# A nanobody against Flavobacteriales TsaE

The surface this binder covers on TsaE, the tRNA threonylcarbamoyladenosine biosynthesis protein from Flavobacteriales, is mostly loops, bordered by short stretches of helix and strand. It mixes exposed backbone with hydrophobic and charged side chains. The binder is a nanobody (VHH) of 117 residues. All structures and binding outcomes here are computational predictions, and none comes from an assay.

Target sequence: MYSYKAHTVDDLIKPAKKIVSLINDHSIFTFKGDMGSGKTTLIGVVCKLLETEPASSPTYAIINSYKSTKIGDVFHFDCYRLNNQNEAIESGLDEIIYSGSPCFIEWADKIQNLLPNKFVEVKIEPHNTYRTITITL

Starting nanobody: QVQLQESGGGLVQPGGSLRLSCAASGFTSSIIAMRWYRQAPGEEREFVAFINFRSGSTNYADSVKGRFTISRDNGKNTLYLQMNSLKPEDTAVYFCVAVLRDNTLSWGQGTQVTVSS

Predicted complex (target, then binder):
Amino acid sequence: MYSYKAHTVDDLIKPAKKIVSLINDHSIFTFKGDMGSGKTTLIGVVCKLLETEPASSPTYAIINSYKSTKIGDVFHFDCYRLNNQNEAIESGLDEIIYSGSPCFIEWADKIQNLLPNKFVEVKIEPHNTYRTITITL
Amino acid sequence: QVQLQESGGGLVQPGGSLRLSCAASGFTSSIIAMRWYRQAPGEEREFVAFINFRSGSTNYADSVKGRFTISRDNGKNTLYLQMNSLKPEDTAVYFCVAVLRDNTLSWGQGTQVTVSS
């Protein structure tokens, strides 16, 4: 378990570097926190360190595909608008979760039955003046 | 449990070729993808190549694209890395890595590749 405090976006570099180091041992990363907690921003910092295109929230699809010069294909899932797990299967989430490529998953509770038993959980908890980022293996 | 053993490393001149092998044993039906990584002395490990076992799709680091080829045998228990047009900067310990169905990674012990005149 790793814990970080972030007052500014620049403070996200340390937890993002830790996430990058864990890609060598894990392929599935969930990002837990309320709307506006900084999940997409933290994923964006991770993707920048991996030298991909900048991460953004999906507009018309649950899954955004990226290519990293350092690790190959990377997938960003935004499950916020999923209604049920049949929709997730029809969108191909299960195929990508079990593809072996790194996946960064927001709102993973929506697809809990599709997740493997082992994954990295990244939790972002807001406080008055800072956020706590907790990485649990 | 999956165990991985790399072989085929050695000393080779610049411009030469080597073929690395990675023999998998144990619960090999749990493997969903495999990768090659490498690590030079004093450096962090870096990605080399990837193969998805279901689709057969492959991906390569830009530094090796066009020179290295990842493949596997028909029995699906041995992974290969064909390395052509080798350069001194390819000198490293090469690790094969299996991505398992539970999405954890299993690492081999590594094989040394040295490219020197």
């Amino acid at each position: 378990m790793y814990s970080y405090k972030a007052h500014t976006v620049d403070d996200l570099i340390k937890p993002a570097k830790k996430i990058v180091s864990l890609i060598n041992d894990h392929s599935i990363f969930t990002f837990k926190g309320d709307m506006g907690s900084g999940k997409t921003t933290l994923i964006g910092v991770v993707c920048k360190l991996l030298e991909t295109e900048p991460a953004s929230s999906p507009t018309y699809a649950i899954i955004n595909s990226y290519k990293s010069t350092k690790i190959g294909d990377v997938f960003h899932f935004d499950c916020y608008r999923l209604n049920n797990q049949n929709e997730a299967i029809e969108s191909g989430l299960d195929e990508i979760i079990y593809s072996g490529s790194p996946c960064f998953i927001e709102w993973a509770d929506k697809i809990q039955n599709l997740l493997p038993n082992k994954f990295v959980e990244v939790k972002i908890e807001p406080h008055n003046t800072y956020r706590t980022i907790t990485i649990t293996l | 449990q999956v165990q991985l053993q790399e072989s085929g490393g050695g000393l080779v001149q610049p411009g030469g070729s080597l073929r690395l092998s990675c023999a998998a044993s144990g619960f090999t039906s749990s493997i969903i993808a495999m990768r090659w990584y490498r690590q030079a002395p004093g450096e962090e490990r870096e990605f080399v190549a990837f193969i998805n076992f279901r689709s057969g799709s492959t991906n390569y680091a830009d530094s090796v694209k066009g020179r290295f080829t990842i493949s596997r045998d028909n029995g699906k228990n041995t992974l290969y890395l064909q390395m052509n047009s080798l350069k001194p900067e390819d000198t490293a310990v090469y690790f094969c890595v299996a991505v398992l169905r539970d999405n954890t990674l299993s690492w081999g012990q590594g094989t040394q590749v040295t490219v020197s005149s």

Residues are numbered sequentially along each chain, with no antibody numbering scheme. In the starting model, the binder's Arg35, Phe50 and Val99 gather around the target's Gly100. CDR3 lies along target residues 24 to 28, and the framework's Phe47 rests on the target's Ile71 and Gly72. Every mutation is made in the binder, on the working design, meaning the best one so far.

## CDR1, CDR3 and the loops they face

Following Asp102Leu in CDR3, predicted binding is greatly reduced. The aspartate only grazes the target's Pro116 and Lys118, yet with leucine the binder has no reliable placement. A negative charge near the lysine may help, but such light contacts do not explain so large a loss.

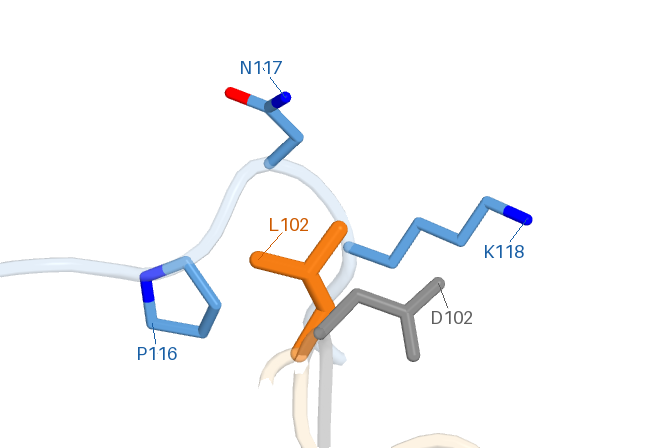
Asp102Leu overlaid on the earlier pose near target Pro116 and Lys118, with the old side chain gray, the new one orange and target residues blue. Here and below, any dashes link polar atoms that lie close in one sampled model; some don't hold up in repeat predictions, and the text doesn't count them.

Next come Arg35Tyr in CDR1 and Thr104Gln in CDR3, and modelled binding worsens sharply. Arg35 hydrogen-bonds to the backbone of the target's Gly100, while Thr104 merely brushes the target's Asp25 and Lys118. The variant settles into no clear pose. A rigid tyrosine may be unable to reproduce arginine's bond, though either mutation could be responsible.

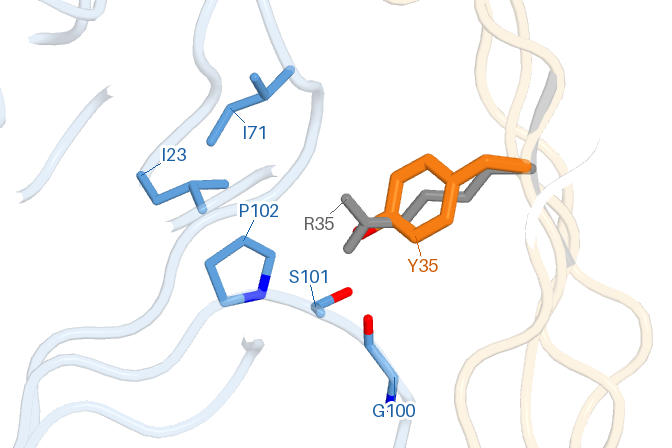
Arg35Tyr overlaid on the earlier pose, beside target Ile71 and Gly100.

With Arg35Val and Leu105Asn, the binder is predicted to bind far less tightly. Valine has no side-chain donor for the target's Gly100, and polar asparagine replaces a CDR3 leucine that lies against the target's Asn24, Asp25 and His26. Either loss could explain why the complex becomes uncertain.

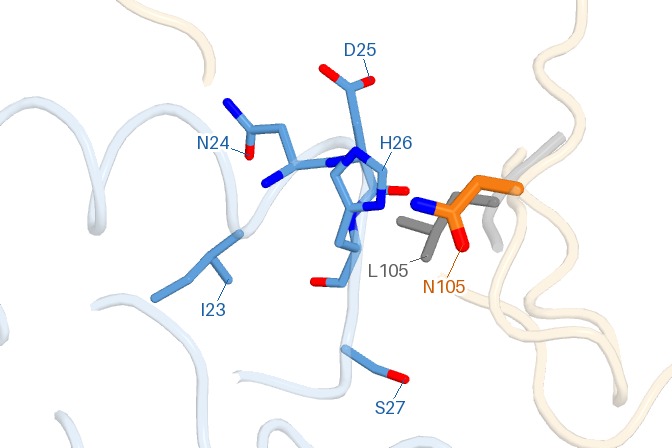
Leu105Asn overlaid on the earlier pose, along target Asn24 to His26.

Arg35Asn with Asn103Phe probably impairs binding severely, as modelled. In CDR3, Asn103 hydrogen-bonds to the target's Ser27 and sits against its Ile28 and Pro116. Phenylalanine brings bulk without a polar group, while asparagine at 35 has much less reach than arginine. No dependable pose emerges.

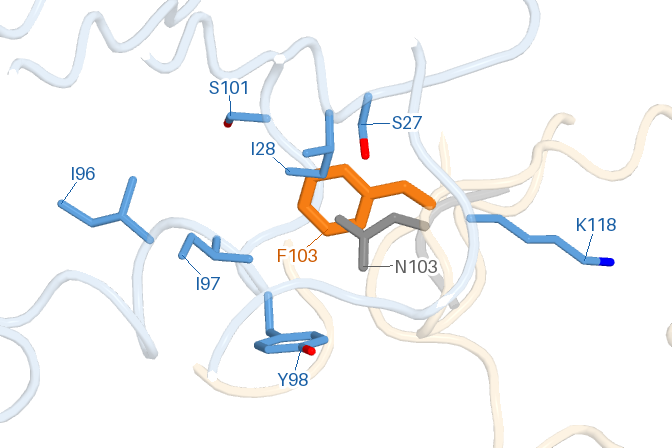
Asn103Phe overlaid on the earlier pose, near target Ser27 and Ile28.

Following Ile32Leu and Arg35Lys, both in CDR1, computed binding falls steeply. Ile32 rests against the target's Tyr98, and Arg35 reaches the target's Gly100. Both replacements are conservative, but the binder loses its defined position. This suggests that hydrophobicity and charge are not enough: isoleucine's branching, arginine's guanidinium group or both may matter. The starting sequence remains the working design.

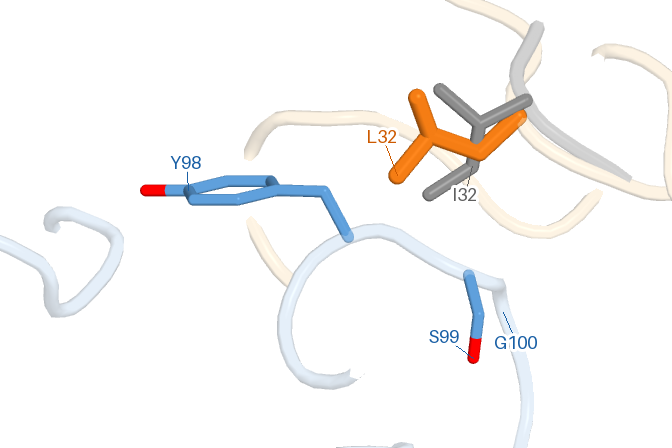
Ile32Leu overlaid on the earlier pose, beside target Tyr98.

## CDR2 and the target's acidic residues

The next mutations are Ser55Arg and Ser57Thr in CDR2, and predicted binding improves. Neither serine has a lasting target contact. Arg55 now forms a salt bridge with the target's Glu95, Thr57 still makes no steady contact, and the binder's Arg101 comes to rest on the target's Tyr98. A long cationic side chain reaching a carboxylate is the likeliest explanation, although neither mutation is tested alone. Both enter the working design.

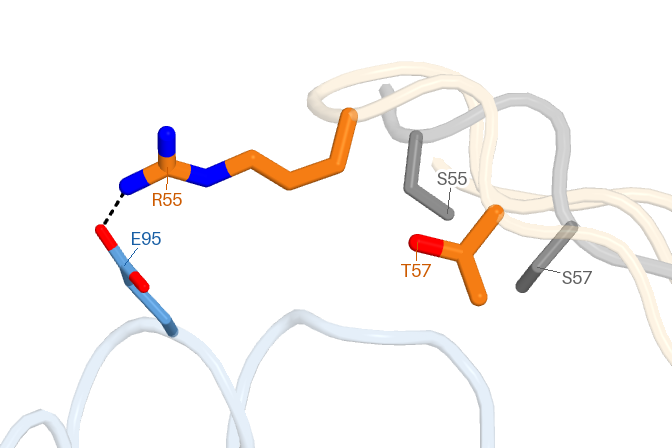
Ser55Arg and Ser57Thr, shown with target Glu95.

With Phe50Tyr and Asn59Lys, also in CDR2, the binder is expected to bind much less tightly. In the working design, Phe50 covers the target's Gly100 and Asn59 hydrogen-bonds to the target's Asp73. The variant cannot be placed with confidence. The added hydroxyl may crowd the loop, or lysine may be too long to replace asparagine, despite a charge that complements the aspartate.

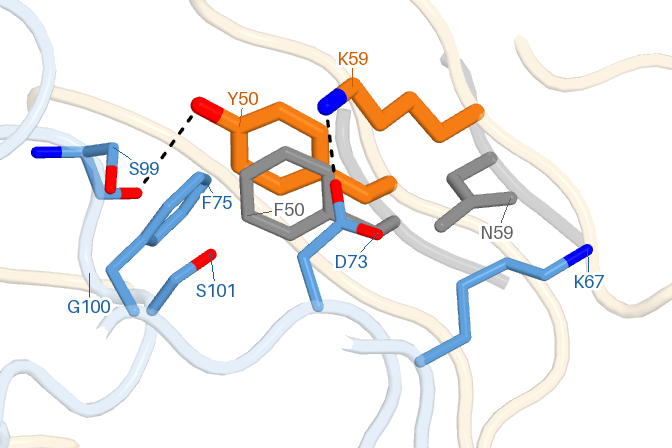
Phe50Tyr and Asn59Lys near target Lys67, Asp73 and Gly100.

Arg54Glu in CDR2 with Asn103Asp in CDR3 is predicted to impair binding heavily, leaving no convincing pose. Arg54 only skims the target's Glu95, but reversing its charge could cause repulsion. Asn103 at this stage hydrogen-bonds to the backbone of the target's Ser27, Ile28 and Lys118, and aspartate lacks the amide's ability to donate such bonds.

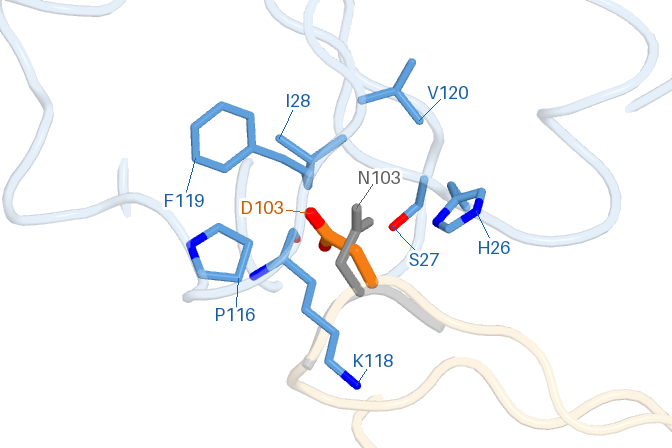
Asn103Asp overlaid on the earlier pose, among target Ser27, Ile28 and Lys118.

## Around Gly100 and its flanks

Following Arg35Tyr and Val99Gly, modelled binding is strongly reduced and the binder's orientation becomes unclear. Both original residues meet the target's Gly100, Arg35 through a hydrogen bond and Val99, in CDR3, through packing. The pair plausibly weakens one spot from two directions.

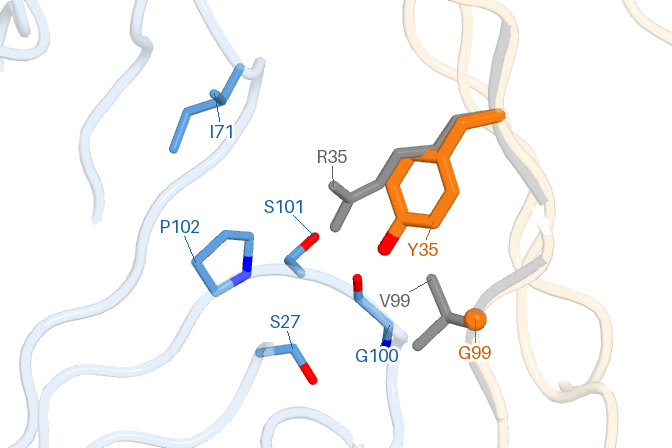
Arg35Tyr and Val99Gly overlaid on the earlier pose, around target Gly100.

For Arg55His with Asp102Gln, the prediction is that binding worsens greatly, with no trustworthy pose. Histidine is shorter than arginine and mostly uncharged, so it is unlikely to keep the salt bridge to the target's Glu95. Glutamine also removes the negative charge lying loosely beside the target's Lys118.

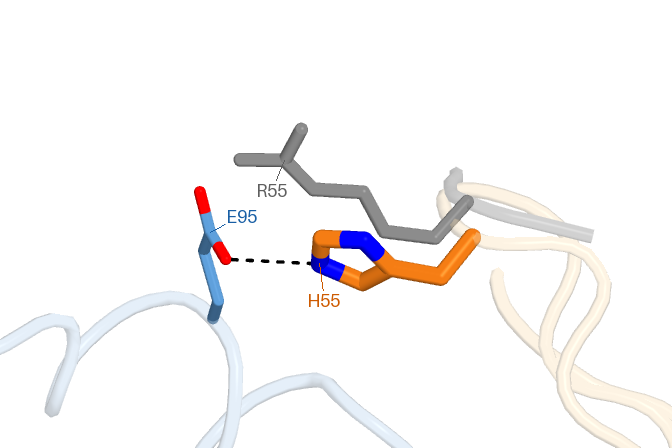
Arg55His beside target Glu95.

With Ala33Asn in CDR1 and Leu105Pro in CDR3, the modelled binder appears to bind far less tightly and finds no settled position. Ala33 lightly touches the target's Ser99 and Gly100, where a larger residue may not fit. Leu105 combines side-chain packing with a backbone hydrogen bond to the target's Asp25. Proline, with its constrained ring and missing amide hydrogen, could disrupt both.

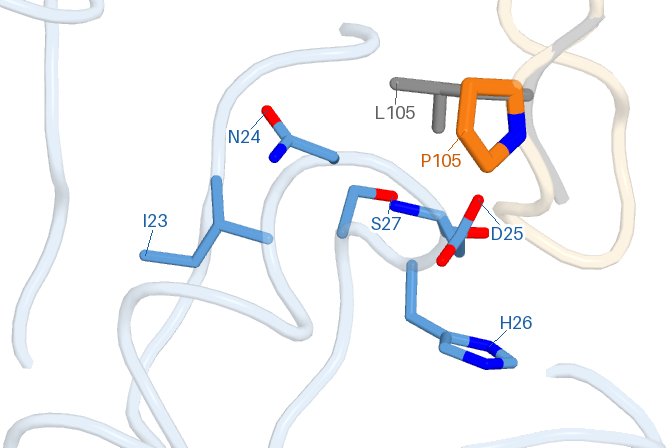
Leu105Pro overlaid on the earlier pose, along target Asn24 to His26.

Phe50Leu probably improves binding, according to the prediction. Where phenylalanine presses on the target's Gly100, leucine makes only glancing contact with target residues Ser99 to Ser101. The contacts alone do not explain the gain, though a smaller hydrophobic side chain may let the loop sit more comfortably. Leu50 joins the working design.

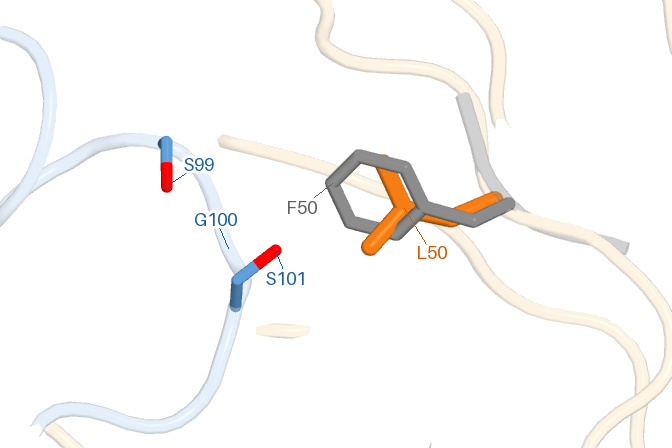
Phe50Leu facing target Ser99, Gly100 and Ser101.

## CDR3 between Ser27 and Lys118

Following Asp102Ser and Asn103Asp, predicted binding drops sharply, and the complex is poorly defined. Asp102 has only a faint contact with the target's Lys118. Asn103 hydrogen-bonds to the backbone of the target's Ser27, Ile28 and Lys118, and to the Ser27 side chain. As before, a carboxylate among backbone groups may be costly, but Asp103 is never tested alone.

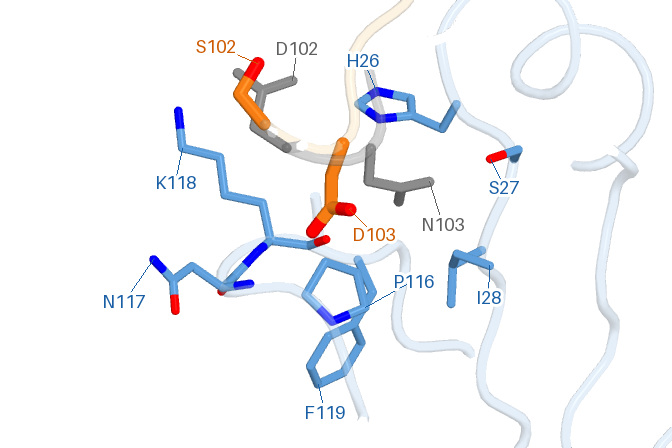
Asn103Asp and Asp102Ser overlaid on the earlier pose, near target Ser27, Ile28 and Lys118.

Here the mutation is Asn103Gly alone, and computed binding worsens. Glycine bonds backbone to backbone with the target's Ser27, but gives up asparagine's bonds to the target's Ile28 and Lys118 and its packing on Ile28 and Pro116. Its neighbors compensate: the binder's Asp102 forms a backbone hydrogen bond with the target's Lys118, Thr104 leans on that lysine, and Leu105 reaches the target's Ser27. These gains apparently fall short, and the working design keeps Asn103.

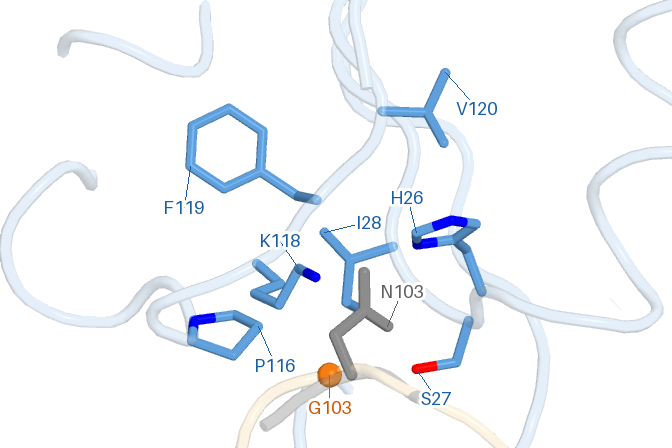
Asn103Gly among target Ser27, Ile28, Pro116 and Lys118.

With Leu50Ile and Asn103Gly together, the binder is predicted to bind more tightly. Isoleucine sits against the target's Gly100, which leucine only grazes. Gly103 again trades asparagine's contacts for backbone bonding to the target's Ser27, and its neighbors make the same new contacts. Since this design differs from the previous one only at position 50, isoleucine accounts for the reversal, perhaps because its branching fills the space better. Ile50 is not tested with Asn103, so whether glycine helps is unknown. Both mutations pass into the working design.

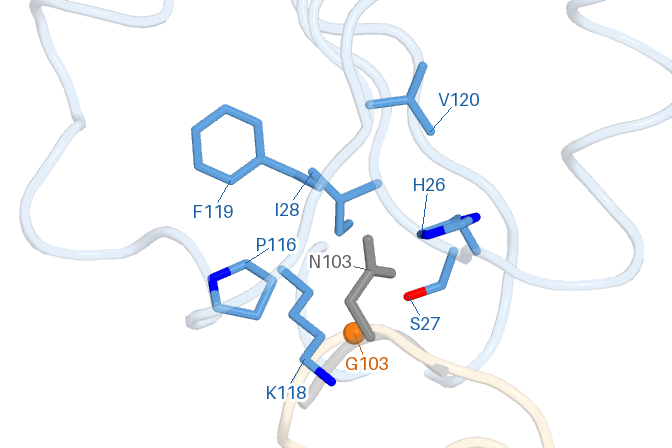
Asn103Gly with target His26 to Ile28, Pro116 and Lys118.

## The Gly100 loop and Glu95

Ile50Arg with Arg55Ser probably impairs binding badly, and the prediction yields no credible pose. A long, charged side chain replaces the compact hydrophobic one on the target's Gly100, while serine is too short and lacks the charge to pair with the target's Glu95.

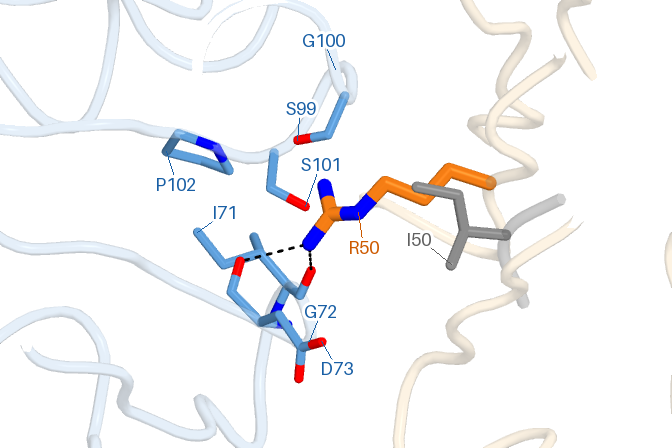
Ile50Arg near target Ile71 to Asp73 and Ser99 to Pro102.

Following Arg35Ser and Arg55Pro, expected binding is much reduced, again without a definite pose. Arg35 in the working design bridges the backbones of the target's Ile71 and Gly100, a span that serine is unlikely to cover. Proline removes the charge facing the target's Glu95 and may also distort CDR2.

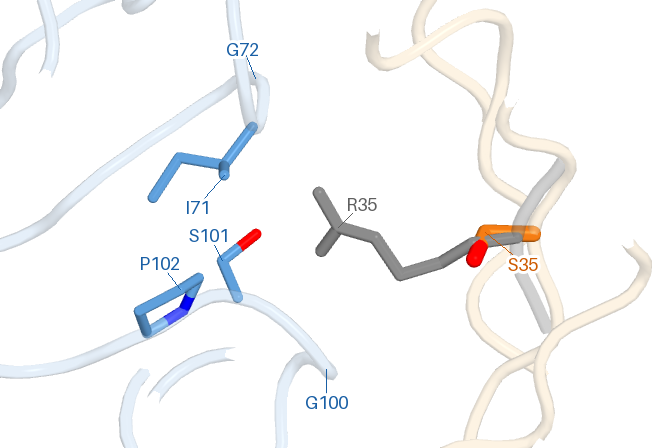
Arg35Ser overlaid on the earlier pose, near target Ile71 and Gly100.

## The whole interface

The best design carries Phe50Ile, Ser55Arg, Ser57Thr and Asn103Gly. Its predicted binding is far better than that of the starting nanobody, and its interface is modelled with confidence.

Final nanobody: QVQLQESGGGLVQPGGSLRLSCAASGFTSSIIAMRWYRQAPGEEREFVAIINFRRGTTNYADSVKGRFTISRDNGKNTLYLQMNSLKPEDTAVYFCVAVLRDGTLSWGQGTQVTVSS

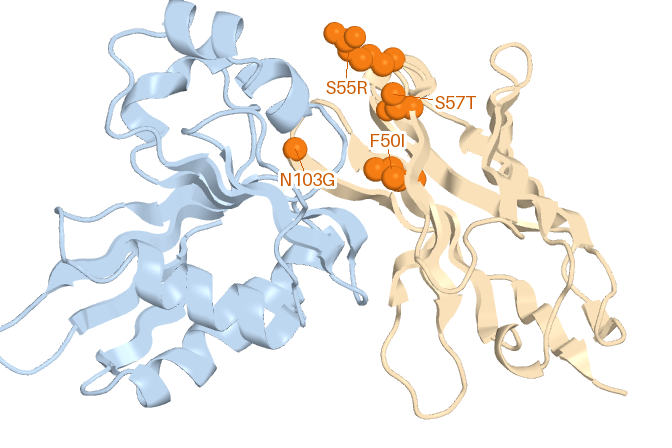
The final complex, with the target pale blue, the binder pale orange and side chains that differ from the start as orange spheres.

The predictions favor a binder that surrounds the target's Gly100 with Arg35 for backbone hydrogen bonding, a compact aliphatic residue at 50, preferably isoleucine, and Val99. Every design that replaces Arg35 fares much worse, even with lysine, although each carries a second mutation.

Around that center, they favor arginine at 55 for the target's Glu95, asparagine at 59 for its Asp73, and Ile32 and Arg101 against its Tyr98. In CDR3, they favor Asp102 by the target's Lys118, Leu105 along target residues 24 to 27, and either asparagine or, alongside Ile50, glycine at 103. The framework contributes too, though no design probes it: Tyr37 and Phe47 meet the target's Ile71, Trp107 meets its Asn24, and Glu44 and Asp62 pair with its Lys70 and Lys67, respectively.

The clearest change to avoid is leucine at 102. On the weaker evidence of paired mutations, the predictions also disfavor aspartate or phenylalanine at 103, proline or asparagine at 105, tyrosine or arginine at 50, and giving up the positive charge at 55.